# A Nanobody on the Helical Face of a DUF721 Domain

## The starting design and its seat

The starting design was a nanobody modelled against a DUF721 domain-containing protein from the Bacteroidota/Chlorobiota group. It lay across a mostly helical surface, touching it with all three CDR loops and part of its framework. The structures here were modelled and the changes in binding predicted; neither was measured. Residues are numbered sequentially along each chain, not by an antibody scheme.

Target sequence: MRRTNTEPLKDVIQRFLKIYGGDRKIKEIKLQNSWANVVGNNVDRQTEFIKISKSTFYVKLNSSVVKHELSMMKSKIIKRLNEEVGETLINEIVFL

Starting binder sequence: EVQLVESGGGLVQAGGSLRLSCVASGIKIYGSILAWYRQPPGNERDWVATIIFDYIEYADSVKGRFTVSRDNAKNTLYLQMNSLEPEDTATYYCWDFFSDIWGQGTLVTVSS

The two are predicted to dock like this:
């Protein structure tokens, strides 16, 4: 059961991205919103939050098994995320 | 570390106005995704508005009455609330998408 509904926020972000591409911060938002496409919906649902600082992608996952599995695929995930925004935006993933 | 501190809440009569502030530290509010939420007494938090750069969206229930703005130099987000109604009574929170940090909230009570 959701205590705070984030569905309206996700819709706002998606509409924003359709209108405003470009700019580093916009690309960071676009990359973060591409996470589900890269890792699949099941992993996305276990994702607590994502934060980008400088060129590092920080992600908190609710499952230690999923965290371990993804840590073995860091370079693939980095490549796929950067491809979603058409440039090298991140060069490291840190699983929190 | 990211911190958000809301202020400006209080008791106001229906039809009145209040301006809420959310002072941020540890992030720059320009270029972040920030939102106002409100929690009516005994209820879940409801989305009020979101700002991304200069792009702003509002919940239908507040559209035309509430206005989001910011002061980048003060790193402060504002919620101007006009034409307040008793159903606007709630604790108002600002929230940062990237850090997933909430402020402590500021209580707004609208009396009839």
């Amino acid at each position: 059961m959701r205590r705070t509904n984030t569905e309206p926020l996700k819709d706002v972000i998606q509409r924003f991205l359709k209108i405003y591409g470009g700019d580093r911060k916009i690309k960071e938002i676009k990359l973060q919103n591409s996470w589900a496409n890269v890792v699949g919906n099941n992993v996305d649902r276990q994702t607590e939050f994502i934060k980008i600082s400088k060129s590092t992608f920080y992600v908190k996952l609710n499952s230690s098994v999923v965290k371990h599995e993804l840590s073995m695929m860091k370079s693939k995930i980095i490549k796929r995320l950067n491809e979603e925004v058409g440039e090298t935006l991140i060069n490291e993933i840190v699983f929190l | 570390e990211v911190q958000l501190v809301e202020s400006g809440g209080g008791l106001v009569q229906a039809g009145g106005s209040l301006r809420l502030s959310c002072v941020a530290s540890g992030i720059k509010i320009y270029g972040s995704i920030l939102a106002w939420y409100r929690q009516p007494p005994g209820n879940e938090r409801d989305w009020v508005a979101t700002i991304i750069f200069d792009y702003i969206e509002y919940a239908d229930s507040v559209k035309g009455r509430f206005t989001v703005s910011r002061d980048n130099a003060k790193n402060t987000l504002y919620l101007q609330m006009n034409s307040l109604e008793p159903e606007d009574t709630a604790t108002y929170y600002c929230w940062d998408f990237f850090s997933d940090i909430w402020g402590q909230g500021t209580l707004v009570t609208v009396s009839s």

CDR2 supplied the centre of the contact. The binder's Tyr55 packed against target Val12, Phe16, Ile19 and Tyr20, while Glu57 touched Val12 and formed a salt bridge with target Arg15. Thr50, Ile52 and Phe53 covered neighbouring parts of the same surface, from Leu9 to Lys25. From CDR3, Trp95 and Phe97 met target Leu9, Phe97 also reached Ile13, and Phe98 lay on Ile29. Framework residues Tyr37, Trp47 and Trp102 rested near target Thr4, Pro8 and Val12. CDR1 contributed little beyond Ile33, which packed on Ile13.

Each round below tested one or more replacements on the incumbent, the best design so far.

## CDR1 and the edge of the helix

Regarding the target, the Gly31→Asn, Phe97→Tyr, Asp100→Lys variant was predicted to be about as good a binder as the incumbent, which therefore stood. Gly31, in CDR1, had made no steady contact. Asn31 packed on target Ile29 and Gln32 and hydrogen-bonded to Asn33 and to the backbone of Ile29. In CDR3, Tyr97 kept Ile13 but lost Leu9, and residue 100 touched nothing steadily before or after. Perhaps the polar gains at one edge were offset by the lost hydrophobic contact.

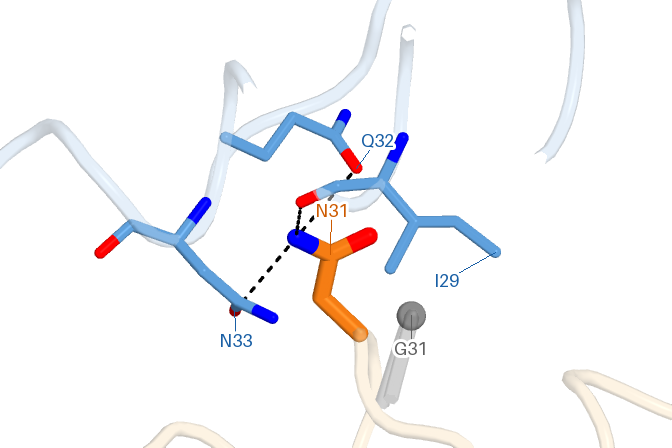
Close-up of Gly31→Asn, with the old side chain in gray, the new one in orange and target residues Ile29, Gln32 and Asn33 in blue. Each close-up shows one of several predicted models, with close polar atoms joined by dashes; the description keeps to bonds found in a majority of the models.

Note on Tyr55→Phe, Glu57→Ser and Phe97→Leu: predicted binding went down, and the incumbent was kept. The first two replacements lay in CDR2, the third in CDR3. Tyr55 had spanned Val12, Phe16, Ile19 and Tyr20 of the target, Glu57 had paired with Arg15, and Phe97 had covered Leu9 and Ile13. The model did not place the variant firmly enough for its new contacts to be read. Losing the charge opposite Arg15 may have contributed, but the three replacements cannot be separated.

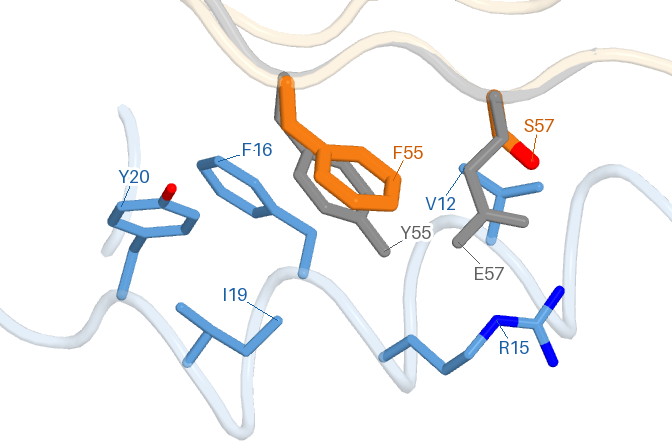
Close-up of Tyr55→Phe and Glu57→Ser, with target residues Val12, Arg15, Phe16, Ile19 and Tyr20.

Outcome of Gly31→Tyr and Phe97→Tyr: predicted to stabilize the complex with the target, so both were carried forward. Tyr31 packed on target Gln32, Asn33 and Ile50. Its side chain hydrogen-bonded to the backbone of Ile50, and its own backbone hydrogen-bonded to Asn33. Neighbouring Ser32 also gained a hydrogen bond to Asn33. Tyr97 kept both Leu9 and Ile13. In exchange, Ile33 gave up Ile13, and Phe53 gave up Phe16 and Lys25. A large aromatic side chain at position 31 probably helped by reaching target surface that glycine could not.

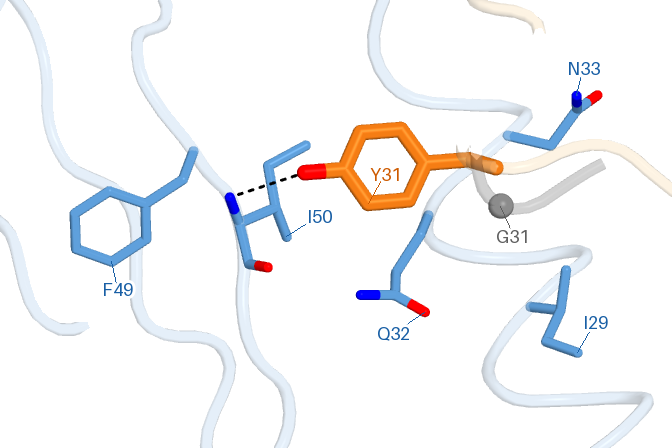
Close-up of Gly31→Tyr, with target residues Ile29, Gln32, Asn33, Phe49 and Ile50.

## The CDR2 ridge over Phe16

Judged against the incumbent, Tyr55→Phe with Phe98→Leu was predicted to confer diminished binding to the target, and neither was kept. Tyr55 had packed on target Val12, Phe16 and Ile19, and Phe98, in CDR3, on Ile29, Lys30 and Asn33. The variant's pose was too uncertain to show what became of these contacts. One replacement removed only a hydroxyl group, while the other exchanged an aromatic ring for a smaller, branched side chain. Nothing in the contacts says which mattered more.

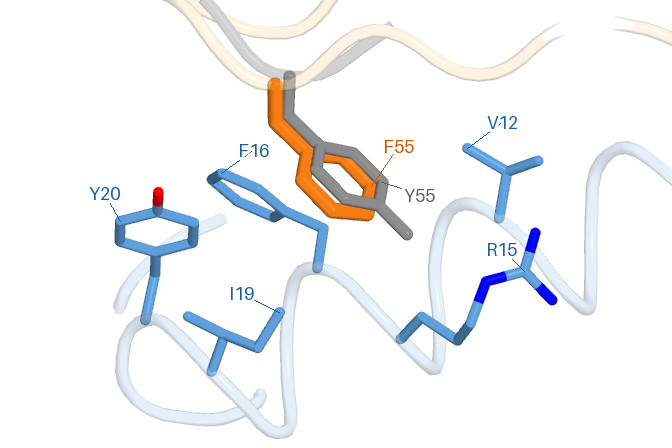
Close-up of Tyr55→Phe, with target residues Val12, Arg15, Phe16, Ile19 and Tyr20.

Regarding the target, the Tyr30→Arg, Glu57→Trp, Asp100→Lys variant was predicted to be a better binder than the incumbent, and all three replacements were carried forward. Trp57 gave up the salt bridge with target Arg15 but still packed on Arg15 and Val12, adding Phe16 and Ile19. Arg30, in CDR1, came only lightly near Glu48 and Phe49, and Lys100 made no steady contact. Phe53 returned to Phe16 and Lys25. The likeliest reason is Trp57's broad aromatic surface, though the round did not isolate it.

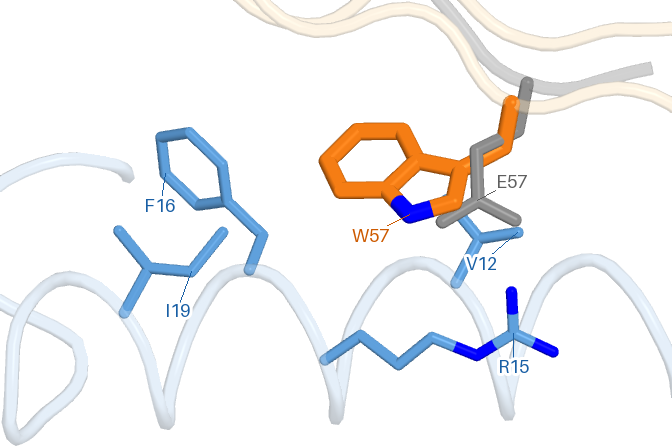
Close-up of Glu57→Trp, with target residues Val12, Arg15, Phe16 and Ile19.

Note on Lys28→Pro, Tyr31→Gln and Phe53→Trp: predicted binding went down sharply, and the incumbent stood. In CDR1, Lys28 had formed a salt bridge with target Asp44, and Tyr31 had held Gln32, Asn33 and Ile50. In CDR2, Phe53 had packed on Phe16 and Lys25. No trustworthy arrangement emerged for the variant. Proline cannot carry the positive charge that had faced Asp44, which may explain part of the loss; the shares of the other two remain unknown.

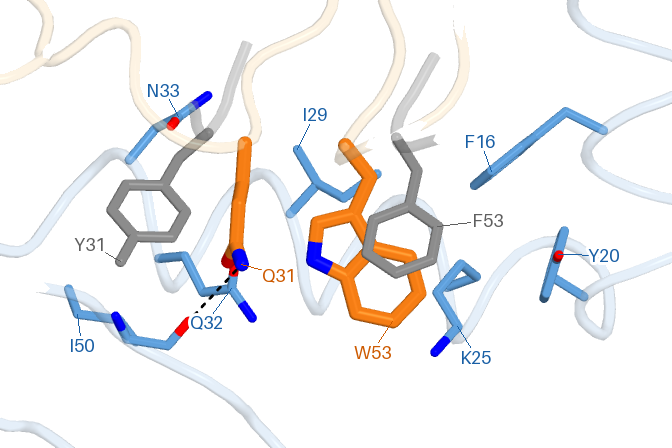
Close-up of Tyr31→Gln and Phe53→Trp, with target residues Phe16, Tyr20, Lys25, Ile29, Gln32, Asn33 and Ile50.

Outcome of Thr50→Ser and Phe53→Leu: predicted to stabilize the complex with the target, and both were carried forward. These CDR2 positions behaved differently. Thr50 had packed on target Leu9 and Val12, which Ser50 only grazed. Leu53 kept Phe16 and Lys25 and added Tyr20 and Ile29. The gain more plausibly came from leucine's wider hydrophobic contact than from the smaller serine, but the two were tested together.

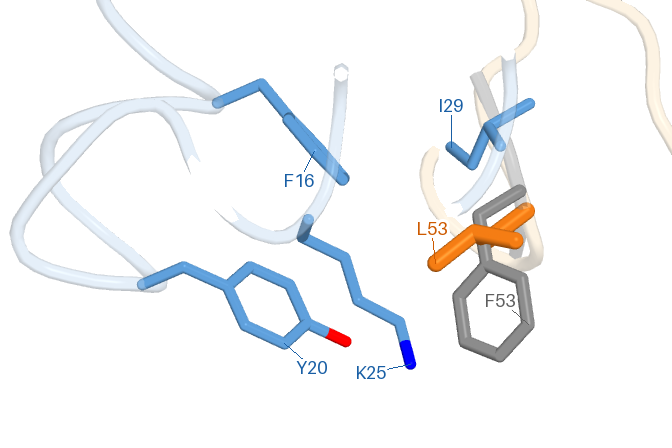
Close-up of Phe53→Leu, with target residues Phe16, Tyr20, Lys25 and Ile29.

## The CDR1 contact with Asn33 and Ile50

Judged against the incumbent, Ser32→Lys with Ala59→Gly was predicted to confer greatly diminished binding to the target, and both were dropped. Ser32, in CDR1, had hydrogen-bonded to target Asn33; Ala59, at the far end of CDR2, had no steady contact. The variant could not be positioned reliably. Lysine is much longer than serine and charged, so it may have been hard to fit at this close contact, although an effect of glycine at position 59 cannot be excluded.

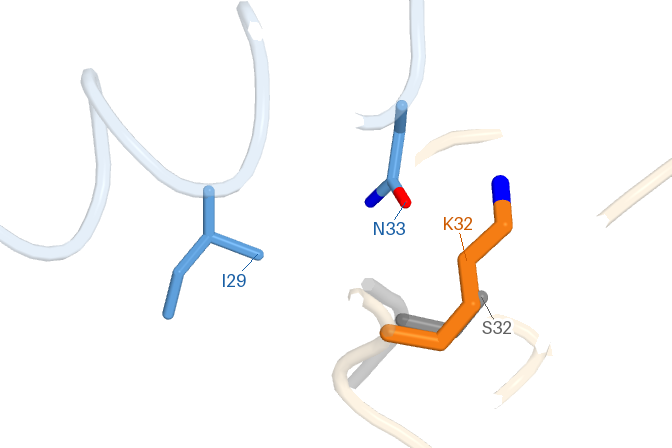
Close-up of Ser32→Lys, with target residues Ile29 and Asn33.

Regarding the target, the Tyr31→Asp, Trp57→Asn, Tyr58→Leu variant was predicted to be a far worse binder than the incumbent, which was retained. Tyr31 had joined CDR1 to target Gln32, Asn33 and Ile50, while Trp57 had covered Val12, Arg15 and Phe16 from CDR2. Tyr58 had touched nothing steadily. The replacement contacts could not be resolved. Exchanging two large aromatic side chains for small polar ones probably stripped away hydrophobic contact at both ends of the interface.

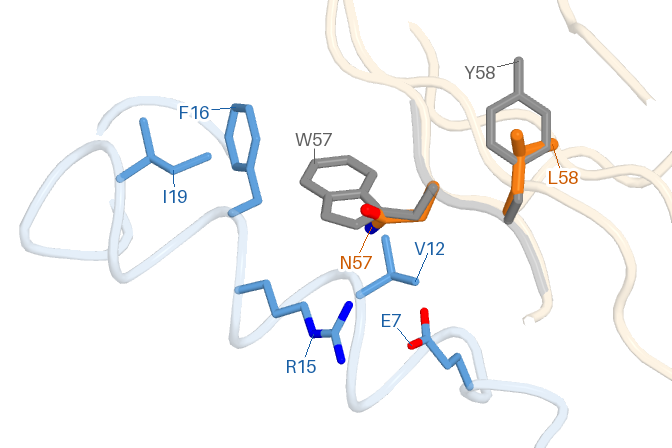
Close-up of Trp57→Asn and Tyr58→Leu, with target residues Glu7, Val12, Arg15, Phe16 and Ile19.

Note on Tyr31→Gly and Ser50→Thr: predicted binding went down sharply, so neither was adopted. Gly31 merely skimmed target Ile29 and Asn33, losing Tyr31's packing and hydrogen bonds. Ser32 lost its bond to Asn33, Leu53 lost Lys25, and Tyr55 lost Ile19. There were gains too: Thr50 packed fully on Leu9 and Val12, and Arg30 formed a salt bridge with Asp44. These evidently did not compensate, and the missing aromatic side chain at position 31 is the likely cause.

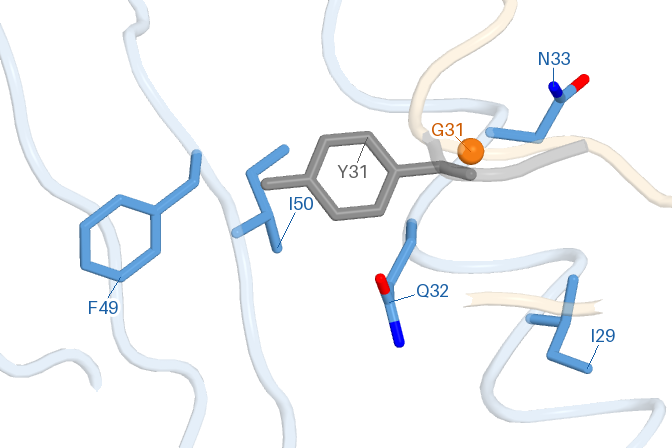
Close-up of Tyr31→Gly, with target residues Ile29, Gln32, Asn33, Phe49 and Ile50.

Outcome of Lys28→Arg, Tyr31→Ala and Lys100→Asp: predicted to destabilize the complex with the target strongly, and the incumbent remained. Arg28 preserved the salt bridge with target Asp44 and added side-chain hydrogen bonds to the backbones of Asp44 and Thr47. Ala31 still packed on Gln32 and Asn33, and its backbone still bonded to Asn33, but all contact with Ile50 was gone. Residue 100 again had no steady partner. Alanine was probably too small to replace tyrosine's reach to Ile50.

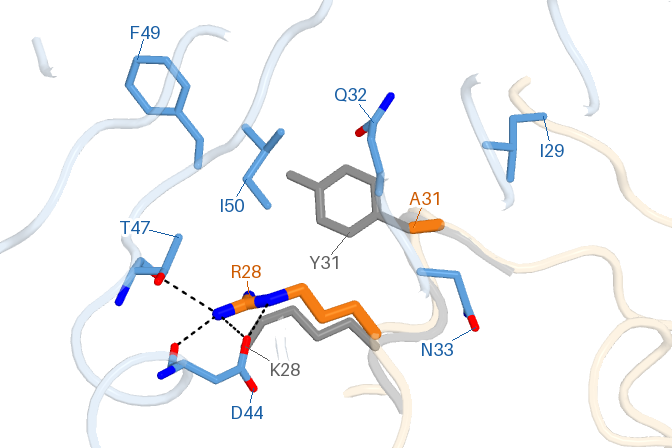
Close-up of Tyr31→Ala and Lys28→Arg, with target residues Ile29, Gln32, Asn33, Asp44, Thr47, Phe49 and Ile50.

Judged against the incumbent, Tyr31→Val with Leu53→Ile was predicted to confer greatly diminished binding to the target, and neither went forward. Val31 retained Gln32, Asn33 and the backbone hydrogen bond to Asn33, yet it too lost Ile50. In CDR2, Ile53 held only Ile29, where Leu53 had also covered Phe16, Tyr20 and Lys25. Binder Ile33 gained a contact with Ile29. The lost packing at both positions plausibly explains the drop, without assigning a share to either.

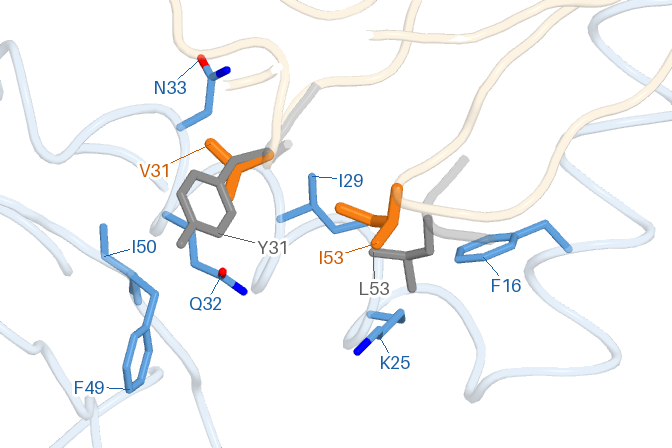
Close-up of Tyr31→Val and Leu53→Ile, with target residues Phe16, Lys25, Ile29, Gln32, Asn33, Phe49 and Ile50.

## CDR2 and CDR3 across the helices

Regarding the target, the Trp57→Leu, Phe98→Asn variant was predicted to be a far worse binder than the incumbent, and both replacements were left behind. Trp57 had packed on target Val12, Arg15 and Phe16; Phe98, in CDR3, had lain across Ile29, Lys30 and Asn33. The variant had no dependable pose to inspect. Both changes removed an aromatic ring, which probably reduced the surface available for packing. Leucine is itself hydrophobic, so greasiness alone may not have been enough at position 57.

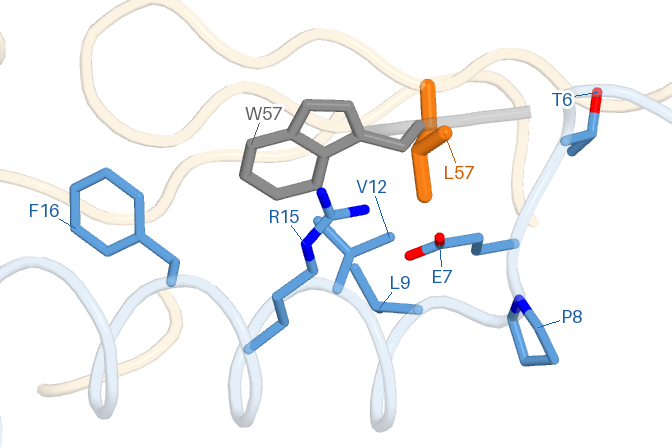
Close-up of Trp57→Leu, with target residues Thr6, Glu7, Pro8, Leu9, Val12, Arg15 and Phe16.

Note on Ser50→Asp and Ile52→Thr: predicted binding went down sharply, and the incumbent stood. Ser50 had sat lightly by target Leu9 and Val12, and Ile52 had packed on Phe16. In the variant, the nanobody settled in a different pose, where Asp50 hydrogen-bonded to Asn42 and Thr52 to Glu69. A charged residue and a more polar one were probably poorly suited to the hydrophobic surface at the original site. The new hydrogen bonds belonged to another arrangement, not to an improved version of the old one.

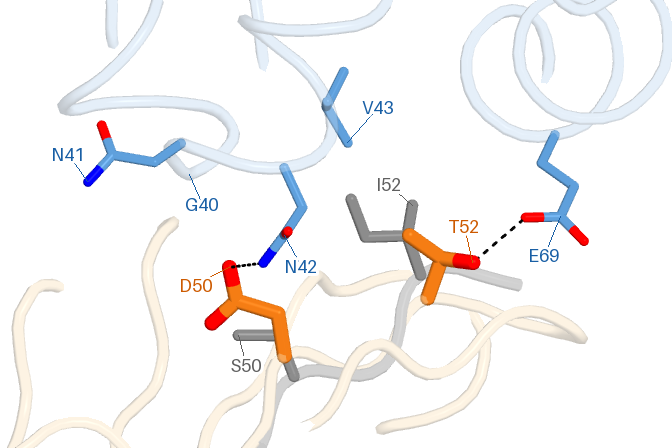
Close-up of Ile52→Thr and Ser50→Asp, with target residues Gly40, Asn41, Asn42, Val43 and Glu69.

Outcome of Trp57→Glu and Lys100→Asp: predicted to destabilize the complex with the target, so neither was kept. Both restored the residues of the starting design. Glu57 recovered its salt bridge with target Arg15 and still packed on Arg15 and Val12, but lost Phe16. Elsewhere, Ile52 gained Ile13 and Tyr55 gained Val12. The salt bridge apparently did not make up for tryptophan's larger hydrophobic surface, though Asp100, still without a steady contact, may have had an effect the contacts do not show.

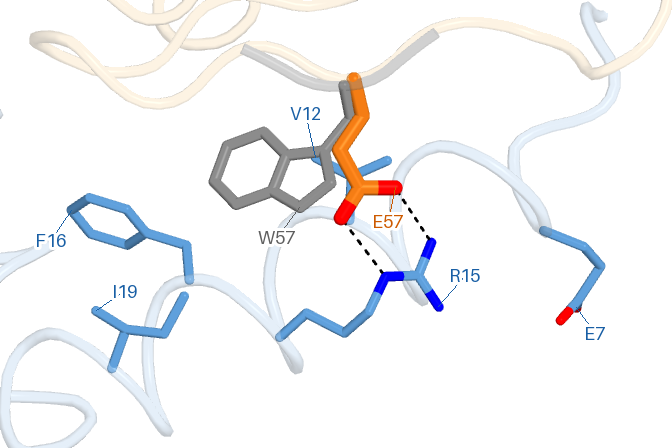
Close-up of Trp57→Glu, with target residues Glu7, Val12, Arg15, Phe16 and Ile19.

Judged against the incumbent, Lys28→Gln, Tyr55→Asp and Phe98→Arg were together predicted to confer greatly diminished binding to the target, and all three were abandoned. Lys28 had paired with target Asp44, Tyr55 had packed on Phe16, Ile19 and Tyr20, and Phe98 on Ile29, Lys30 and Asn33. Their successors' contacts could not be established. Placing arginine near Lys30 may have introduced repulsion between like charges, but the other two changes also threatened existing contacts.

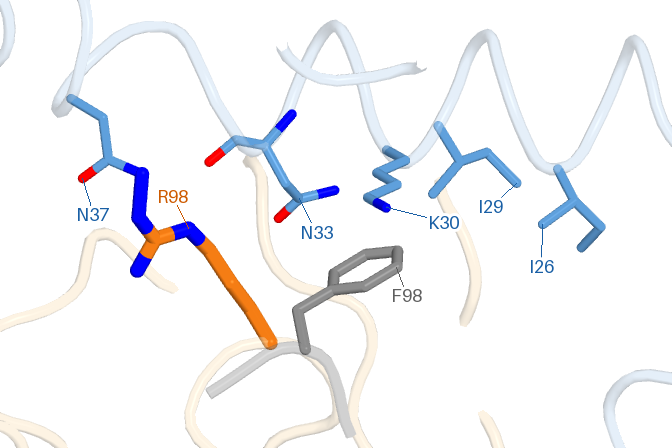
Close-up of Phe98→Arg, with target residues Ile26, Ile29, Lys30, Asn33 and Asn37.

## The loop bases and the central CDR2 contact

Regarding the target, the Ile27→Asn, Ser50→Thr variant was predicted to be a better binder than the incumbent, and both replacements were carried forward. Asn27, near the start of CDR1, brushed target Asn33 just as Ile27 had. Thr50 restored the fuller packing on Leu9 and Val12. Threonine's extra methyl group offers a plausible reason for the gain, but a contribution from Asn27 cannot be ruled out.

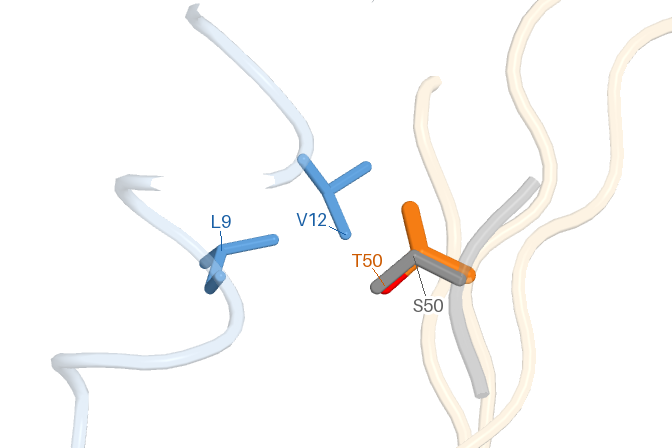
Close-up of Ser50→Thr, with target residues Leu9 and Val12.

Note on Gly26→His, Leu53→Phe and Tyr55→Phe: predicted binding went down sharply, and the incumbent stood. His26, at the start of CDR1, left target Ala36 and hovered near Asn41 and Asp44. Phe53 only skimmed Phe16, Tyr20, Lys25 and Ile29, where Leu53 had packed firmly on all but Tyr20. Phe55 kept every listed contact of Tyr55, while Tyr97 lost Ile13. Weaker packing by Phe53 probably contributed, but the contacts do not fully account for so large a drop.

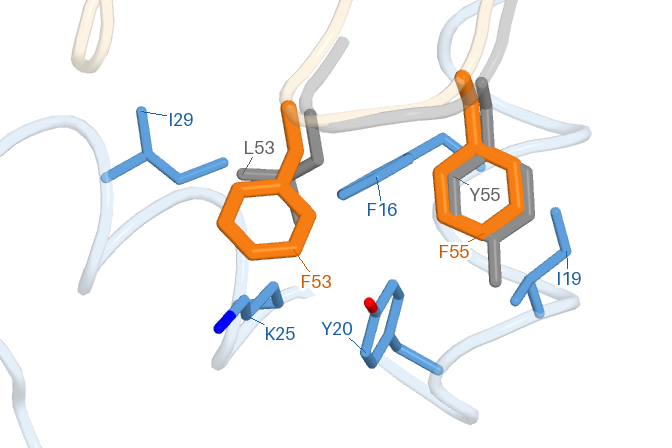
Close-up of Tyr55→Phe and Leu53→Phe, with target residues Phe16, Ile19, Tyr20, Lys25 and Ile29.

## The assembled interface

The overall best was the design carrying Asn27 and Thr50, predicted to bind far better than the starting design. It differed from the start by Ile27→Asn, Tyr30→Arg, Gly31→Tyr, Phe53→Leu, Glu57→Trp, Phe97→Tyr and Asp100→Lys; position 50 had returned to its original threonine.

Final binder sequence: EVQLVESGGGLVQAGGSLRLSCVASGNKIRYSILAWYRQPPGNERDWVATIILDYIWYADSVKGRFTVSRDNAKNTLYLQMNSLEPEDTATYYCWDYFSKIWGQGTLVTVSS

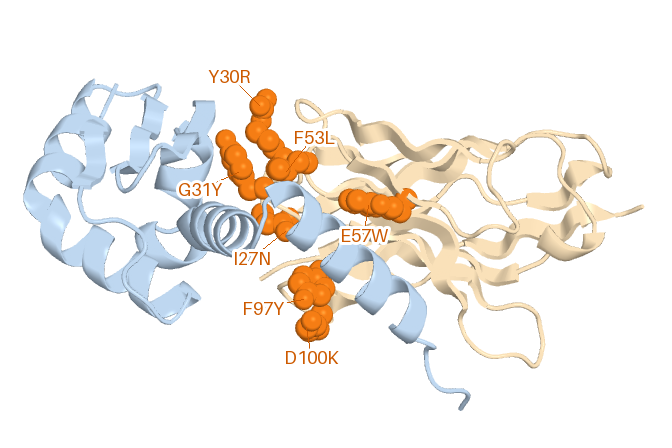
The whole final complex, with the target in pale blue, the binder in pale orange and the side chains that differ from the start as orange spheres.

## What this target wants from a binder

The predictions favored a broad hydrophobic and aromatic contact, secured at one edge by hydrogen bonds. Position 31 gave the most consistent lesson. Tyrosine reached target Ile50 as well as Gln32 and Asn33, and every later variant that replaced it, with Gln, Asp, Gly, Ala or Val, was predicted to be far worse. Each carried other changes, but the pattern favors keeping Tyr31. Beside it, a small Ser32 that can bond to Asn33 is a sensible choice, and a long, charged lysine looks risky.

In CDR2, the predictions favored Trp57 over Val12, Arg15, Phe16 and Ile19. Regaining the salt bridge through glutamate did not restore the predicted affinity, and Asn and Leu also appeared in losing variants. Leu53 suited the patch formed by Phe16, Lys25 and Ile29 better than the Phe, Trp or Ile combinations tried. Thr50 suited Leu9 and Val12; serine was tolerated in one improved pair, whereas aspartate appeared in a variant that changed its pose. A hydrophobic Ile52 facing Phe16 is also the safer choice.

Tyr55 deserves to be kept, although its case is less clear: phenylalanine appeared only in losing combinations, once with all the listed contacts intact. In CDR3, Phe98 should stay aromatic over Ile29, Lys30 and Asn33, since Leu, Asn and Arg all accompanied losses. Tyr97 and Trp95 serve the surface around Leu9. Lys28 offers a positive charge near Asp44, but keeping that charge as arginine did not rescue a variant lacking Tyr31.

The benefits of Asn27, Arg30 and Lys100 remain unproven, because each arrived with other replacements and made little or no steady contact. The main things to avoid are small or charged side chains where the binder covers the hydrophobic helices, and trading broad packing for a single polar bond.